# An antibody Fv against a Bacillaceae flagellar protein

The surface covered by this antibody Fv, on a flagellar protein from Bacillaceae, was a helix flanked by a short strand and several loops. The helix began with largely nonpolar side chains and continued into charged ones. The heavy chain lay over the strand and the start of the helix, and the light chain sat farther along it. None of these binders was made or assayed, so both the structures and the effects on binding are predictions.

Target sequence: MGEFVRNCRLCKEPMESSPFMMCPTCLIEGDRVRSFIRKHPLVSVEEISMSTNVDMEKVKNMVKLGLNNKHENKILK

Starting design: VH: QVQLVQSGAEVKKPGASVKVSCKGSGYNFIAYALHWVRQAPGQRLEWIGEIIPGSGKTKYNQKFKGRVTLTVDISASTAYMELSSLRSEDTAVYYCARLLLLKGNRNALDIWGQGTLVTVSS VL: DVVMTQSPLSLPVTPGEPASISCRSSQSLLTSEGNNYLNWYLQKPGQSPQLLIYGASNRASGVPDRFSGSGSGTDFTLKISRVEAEDVGVYYCMQNFYYPLTFGQGTKVEIK

In silico complex, binder last:
Amino acid sequence: MGEFVRNCRLCKEPMESSPFMMCPTCLIEGDRVRSFIRKHPLVSVEEISMSTNVDMEKVKNMVKLGLNNKHENKILK
Amino acid sequence: QVQLVQSGAEVKKPGASVKVSCKGSGYNFIAYALHWVRQAPGQRLEWIGEIIPGSGKTKYNQKFKGRVTLTVDISASTAYMELSSLRSEDTAVYYCARLLLLKGNRNALDIWGQGTLVTVSS
Amino acid sequence: DVVMTQSPLSLPVTPGEPASISCRSSQSLLTSEGNNYLNWYLQKPGQSPQLLIYGASNRASGVPDRFSGSGSGTDFTLKISRVEAEDVGVYYCMQNFYYPLTFGQGTKVEIK
């Protein structure tokens, strides 16, 4: 379905449709952020962004959408 | 059918700039991040950066600190890499490559351009 | 930067025999999500790199089953169960979890 371009639920960039609607870049960055938070549980958004090299606005959106931990099973499916 | 076609070889003098193009065809260009990688003679592959076509957002290897600029022209399905202040050690084959989502939410650079030789000589 | 170290750097093989290439990462590539961000590429003479293995152990589409990847964390292996003439070229491991993305030195596989 070449004309069905979807938007990544995290970064809103165009992407091919997928069951989870996360683009490849955001999937990697999500894994980076979740892995960092598991090792450093009481960190600020700024510290997460600096340490993972994920844009601060994207880190904020991950937290707002609950993608930093609680929806891990849904994201990975 | 899916392919990335790059511009031809370049010969440059130290201090000049080079701009390499990478045209995507056979797929929805805006839907995939593009990466740039180079390979100097006899050396390992070296990542230069990535660009997200829709927003133009970039990430760069700090090794190139301020010398590299990645851009896209969405209407032409073409990405560009510009490297300035060229040095002899910038002599390399430059590749563009597409980031693909693979099974199990894994990803990799699946399609590579044919490469563009940039030679920097005095 | 994450350093990727391959061994051997040169691997002469007899057709029909197995080959094994090692890749070590200076940082663990196994994340808390259970992902190993390790890919293998083959660059045949005069060609661009082509993807062989992603996520440490998954073959890319069209890659023969004589290629297999294994390992986790910091130590990874690419095996070719029976080397064919078309398998000659330089093999690279690559990590795509940490910025900057980094590659191994390459292992040149050639027929002896």

Binder residues carry H: for the heavy chain or L: for the light chain, and residues without a prefix belong to the target. Numbering is sequential along each chain and follows no antibody scheme.

## CDR-L1 and CDR-H3 along the helix

Trial 1 made the swap L:T31S in the starting design, where L:Thr31 hydrogen-bonded to Asp31 and rested against it. The change was computed to be favorable, and the variant became the running best. Serine kept the hydrogen bond without the packing, which suggested that the hydroxyl was the useful part. Among other shifts, H:Glu50 gained a hydrogen bond to Thr25 and H:Lys57 lost its salt bridge to Asp55.

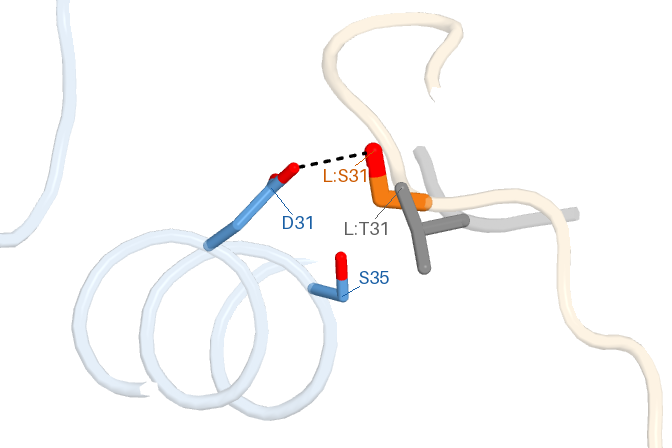
L:T31S near Asp31 and Ser35, with the old side chain in gray, the new one in orange and target residues in blue. These views use one predicted model apiece and draw its polar contacts as dashes; the description keeps to bonds found in a majority of the models.

Trial 2 paired H:L99K with L:S32G. H:Leu99 had packed against Pro24, while L:Ser32 touched Arg38 and hydrogen-bonded to Ser35 through both backbone and side chain. Together the swaps were computed to be unfavorable. Lysine still reached Pro24, but glycine kept only the backbone bond. The cost could have come from the missing hydroxyl, from a charge beside nonpolar proline, or from both.

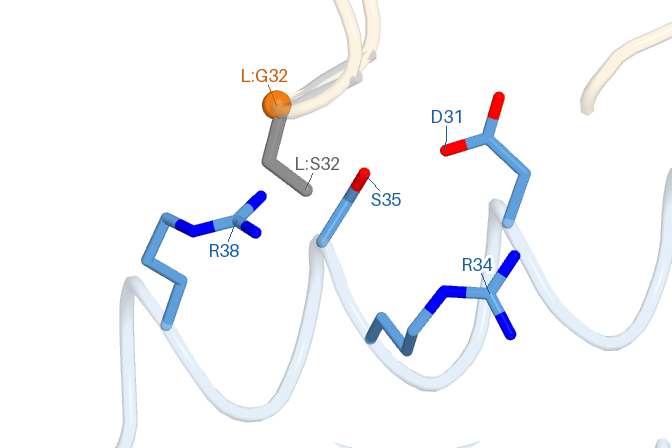
L:S32G with the target's Asp31, Arg34, Ser35 and Arg38.

In trial 3, H:N105S shortened a CDR-H3 residue that lay against Leu27. The computed effect was neutral, and the swap was not kept. Serine touched Phe20 instead, perhaps trading one modest contact for another.

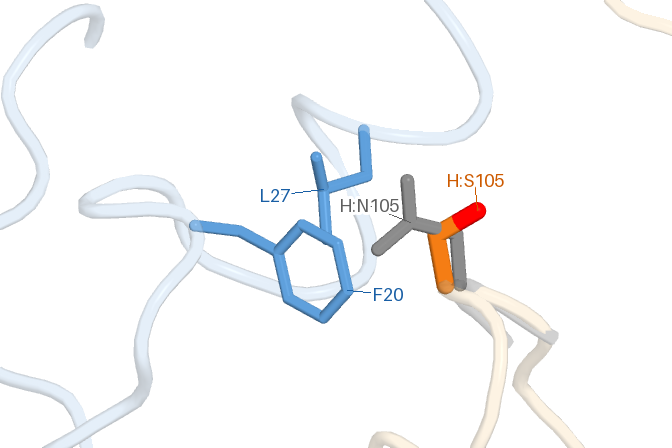
H:N105S with the target's Phe20 and Leu27.

Trial 4, L:E33Q, removed the charge from a glutamate that formed salt bridges with Arg34 and Lys70 but also sat close to the acidic Asp31. This was computed to make little difference, and glutamate stayed. Glutamine packed against Asp31 and Arg34, so relief from repulsion may have offset the lost salt bridges.

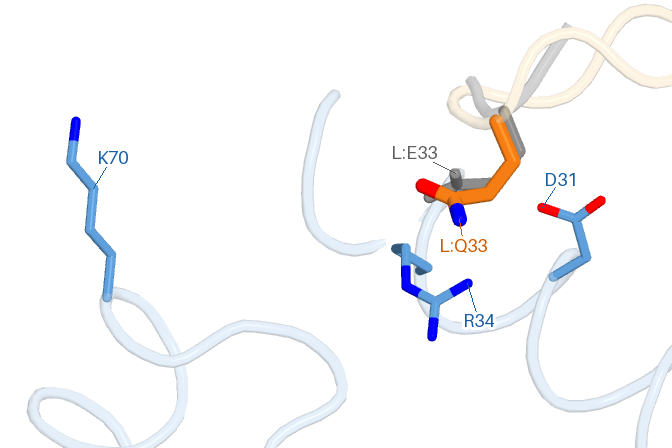
L:E33Q among the target's Asp31, Arg34 and Lys70.

## Around Glu16, Asn53 and Arg32

Trial 5 introduced H:Y32D in CDR-H1, where the tyrosine lay against Glu16 and hydrogen-bonded to it. The swap was computed to be unfavorable. Aspartate made no lasting contact with the target, and new packing by other heavy-chain residues did not compensate. It was probably too short, and its charge was poorly suited to a neighboring glutamate.

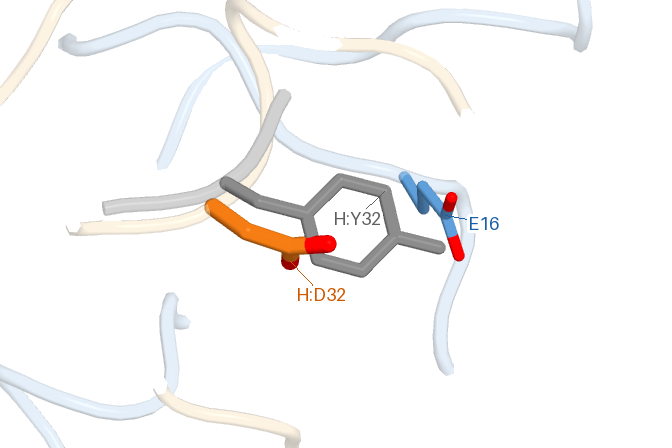
H:Y32D beside the target's Glu16.

Trial 6 combined H:K59Y and L:S32V. H:Lys59 had formed a salt bridge with Asp55 and a hydrogen bond to the Asn53 backbone, while L:Ser32 engaged Ser35 and Arg38. The computed outcome was unfavorable. Tyrosine bonded to Glu29 and Lys58 instead, and L:Tyr99 lost its hold on Glu29. Valine packed against Arg34, Ser35 and Arg38 but could hydrogen-bond only through its backbone. The original polar contacts seemed to be worth more than their replacements, though neither swap was tried alone.

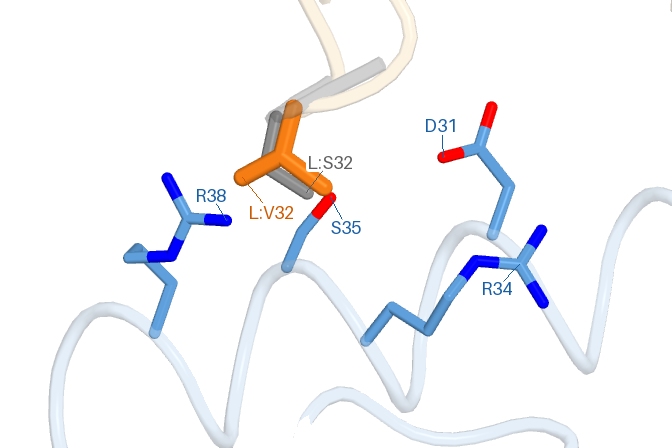
L:S32V with the target's Asp31, Arg34, Ser35 and Arg38.

In trial 7, L:Y98L replaced a CDR-L3 ring that rested against Arg32. Leucine was computed to be unfavorable here. It only grazed Arg32, and the adjacent L:Phe97 lost its packing against Asp31. A flat aromatic face likely suited the arginine better than a shorter, branched side chain did.

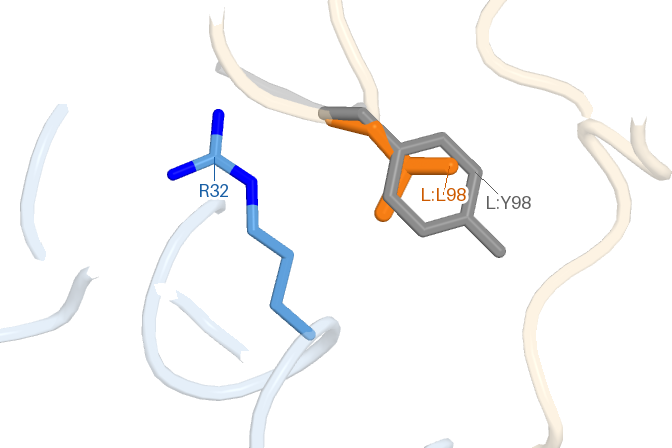
L:Y98L beside the target's Arg32.

Trial 8 returned to the tyrosine that bonded to Glu16, this time with H:Y32E. The result was computed to be unfavorable, and the complex could not be modelled reliably enough to read new contacts. Since the longer acid also fell short, charge repulsion or loss of the ring was a likelier explanation than reach alone.

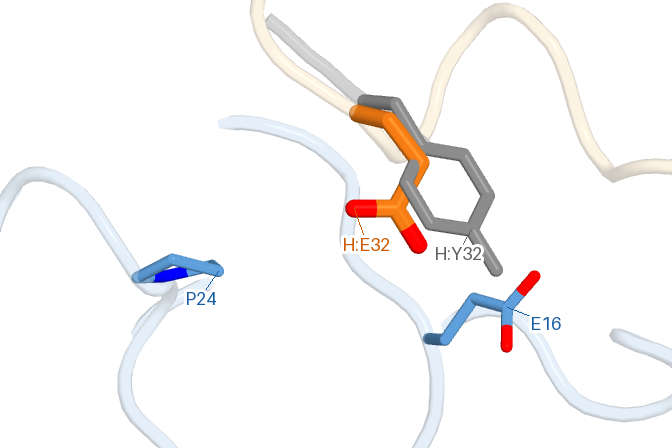
H:Y32E with the target's Glu16 and Pro24.

## The helix face from Pro24 to Arg32

Trial 9 applied H:L99T to the leucine lying against Pro24. This swap was computed to be unfavorable, with no dependable placement of the binder. Proline's nonpolar ring may have preferred a sizeable hydrophobic partner, a reading also consistent with the lysine variant in trial 2.

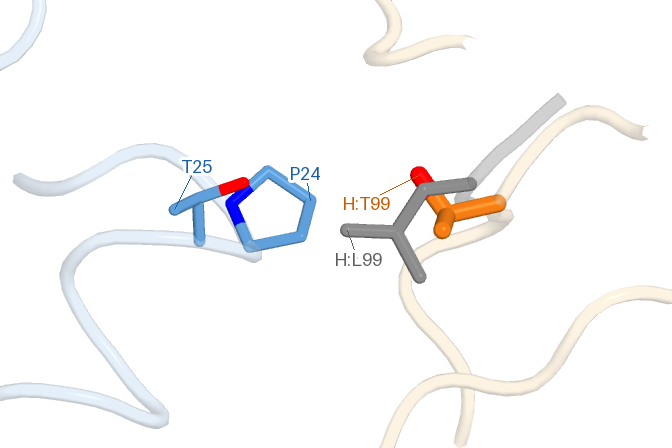
H:L99T near the target's Pro24 and Thr25.

Trial 10 made L:F97M in CDR-L3. The phenylalanine had packed against Asp31 and Arg32, with a backbone hydrogen bond to the latter. Methionine was computed to be strongly unfavorable. The binding geometry was uncertain, so it could only be inferred that a flexible chain, although hydrophobic, was a poor substitute for a broad, rigid ring.

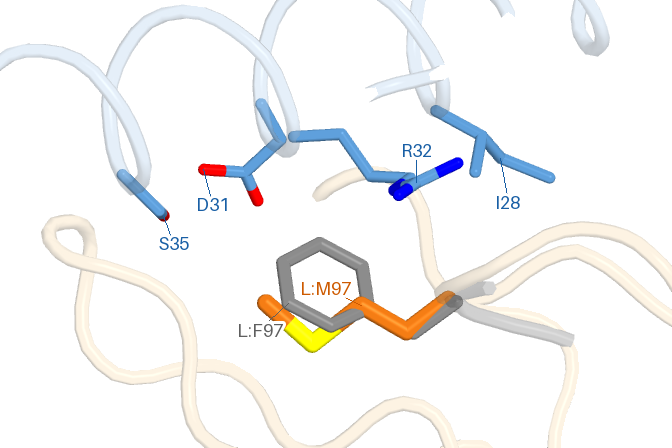
L:F97M laid onto the earlier design's pose, with Ile28, Asp31, Arg32 and Ser35 of the target.

Trial 11 changed the same ring over Asp31 and Arg32 with L:F97Q, and added H:S55T at a serine that hydrogen-bonded to Glu13 through backbone and side chain. The pair was computed to be strongly unfavorable and yielded no trustworthy pose. Given trial 10, losing the ring could have been enough, and the threonine's own effect remained unknown.

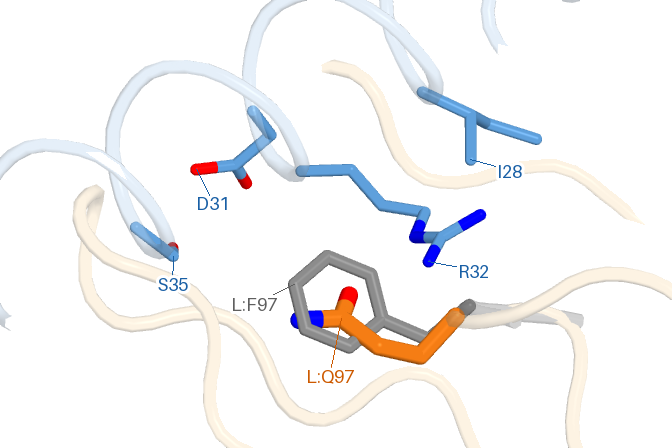
L:F97Q overlaid on the earlier design's pose, with the target's Ile28, Asp31, Arg32 and Ser35.

In trial 12, L:Y37D replaced a CDR-L1 tyrosine that covered Ile28 and Asp31 and hydrogen-bonded to the aspartate. The computed effect was highly unfavorable, and the new contacts could not be resolved. The swap probably uncovered Ile28 while setting a negative charge near Asp31, where a hydrogen-bond donor had been.

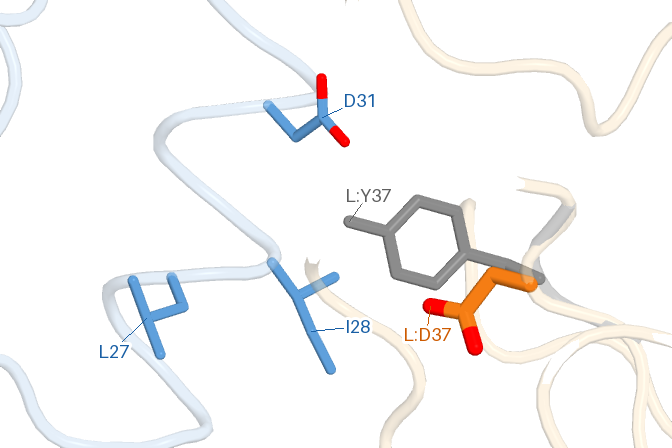
L:Y37D placed on the earlier design's pose, with the target's Leu27, Ile28 and Asp31.

## The strand and the start of the helix

Trial 13 made H:I30D at a CDR-H1 isoleucine that touched Pro14. It was computed to be unfavorable. Aspartate still met Pro14, but a carboxylate was presumably a poorer partner for that nonpolar ring. H:Glu50 also lost its bond to Thr25 and came close to the like-charged Glu29.

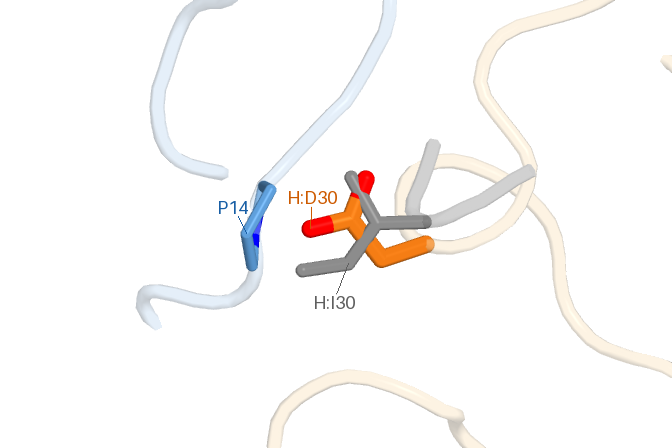
H:I30D beside the target's Pro14.

Trial 14 brought together H:N107V and L:L101W. H:Asn107 had packed against Pro24 and Ile28 and hydrogen-bonded to the Pro24 backbone, whereas L:Leu101 had no consistent target contact. The combination was computed to be strongly favorable, and both swaps entered the running best. Valine gave up the hydrogen bond but kept the packing, and tryptophan reached Ile28, while H:Leu101 lost touch with Pro24. Fuller nonpolar enclosure of Ile28 was a plausible cause, though the gain could not be assigned to either swap.

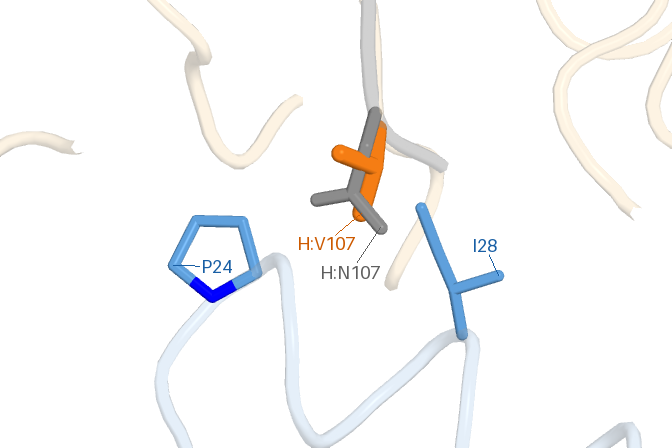
H:N107V with the target's Pro24 and Ile28.

In trial 15, H:E50I replaced the CDR-H2 glutamate that hydrogen-bonded to Thr25. The variant was computed to be about level with the running best and was set aside. Isoleucine hardly reached Thr25. The lost bond may have been worth about as much as it cost to hold a charge in the interface.

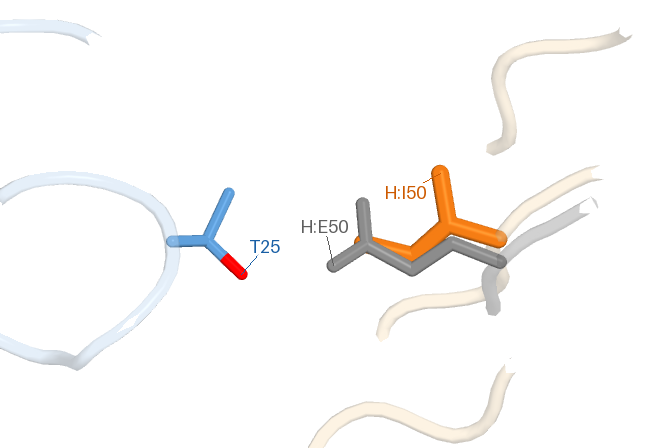
H:E50I beside the target's Thr25.

Trial 16 introduced H:I52F nearby, where the isoleucine packed against Glu13. Phenylalanine was computed to be favorable and was carried forward. It kept Glu13 and added Cys23 and Thr25, and the salt bridge from H:Lys57 to Asp55 returned. The larger ring appeared to span the space between strand and helix.

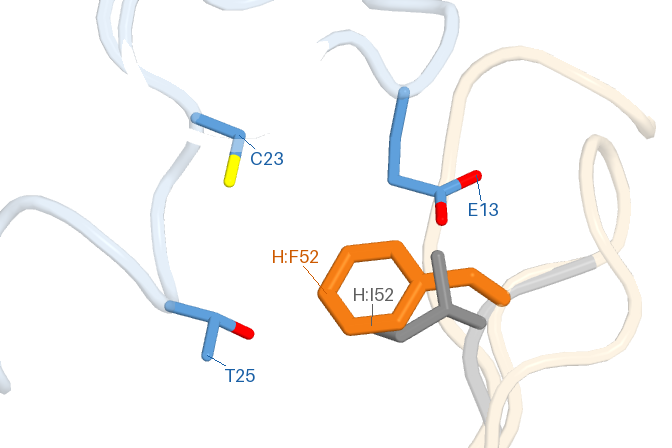
H:I52F with the target's Glu13, Cys23 and Thr25.

## CDR-L1 around Asp31

Trial 17 combined L:S31R and L:N35G, replacing two residues that each hydrogen-bonded to Asp31. These swaps were computed to be unfavorable and were dropped. Despite its opposite charge, arginine only brushed Asp31, and glycine made no stable contact. L:Ser32 moved its hydrogen bonds from Ser35 to Asp31. Short, well-placed donors seemed to suit this aspartate, although the effects of the two swaps were not separated.

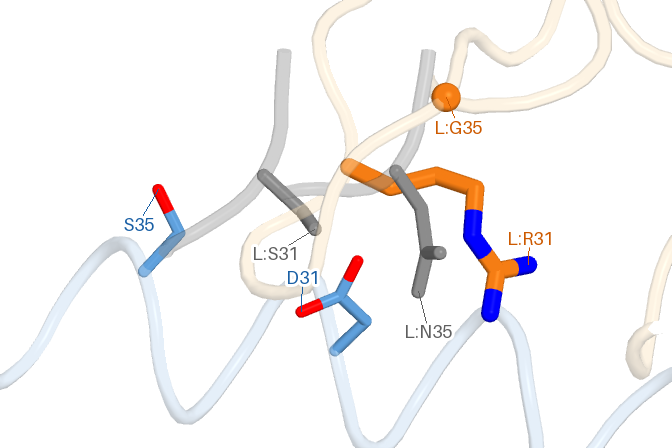
L:S31R and L:N35G with the target's Asp31 and Ser35.

## The interface as a whole

The best design overall came from trial 16 and carried L:T31S, H:N107V, L:L101W and H:I52F. It was computed to be far more favorable than the start, and its interface was modelled with confidence.

Final design: VH: QVQLVQSGAEVKKPGASVKVSCKGSGYNFIAYALHWVRQAPGQRLEWIGEIFPGSGKTKYNQKFKGRVTLTVDISASTAYMELSSLRSEDTAVYYCARLLLLKGNRVALDIWGQGTLVTVSS VL: DVVMTQSPLSLPVTPGEPASISCRSSQSLLSSEGNNYLNWYLQKPGQSPQLLIYGASNRASGVPDRFSGSGSGTDFTLKISRVEAEDVGVYYCMQNFYYPWTFGQGTKVEIK

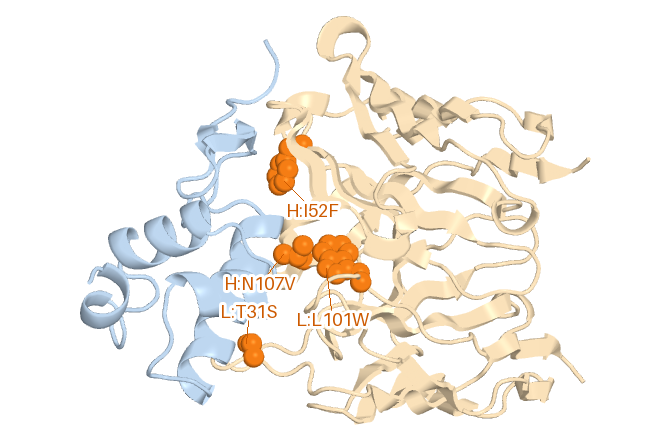
The final complex, with the target in pale blue, the binder in pale orange and side chains that differ from the start as orange spheres.

The predictions favored nonpolar cover over the start of the helix, with H:Leu99 on Pro24 and the jointly introduced H:Val107 and L:Trp101 around Ile28. Along the strand they favored H:Ile30 on Pro14, H:Tyr32 on Glu16, and H:Phe52 reaching from Glu13 to Thr25. The charged stretch at Asp31 and Arg32 was best served by aromatic rings, above all L:Tyr37 and L:Phe97, with support from L:Tyr98. Beside these, the small polar L:Ser31, L:Ser32 and L:Asn35 supplied hydrogen bonds to Asp31 and Ser35.

H:Glu50, H:Asn105 and L:Glu33 each tolerated the one replacement tried. The changes to avoid, by these predictions, were acids in place of H:Ile30, H:Tyr32 or L:Tyr37, polar residues in place of H:Leu99, and the loss of either ring at L:Phe97 or L:Tyr98. Paired swaps that removed the short hydrogen-bonding side chains of CDR-L1 were also disfavored.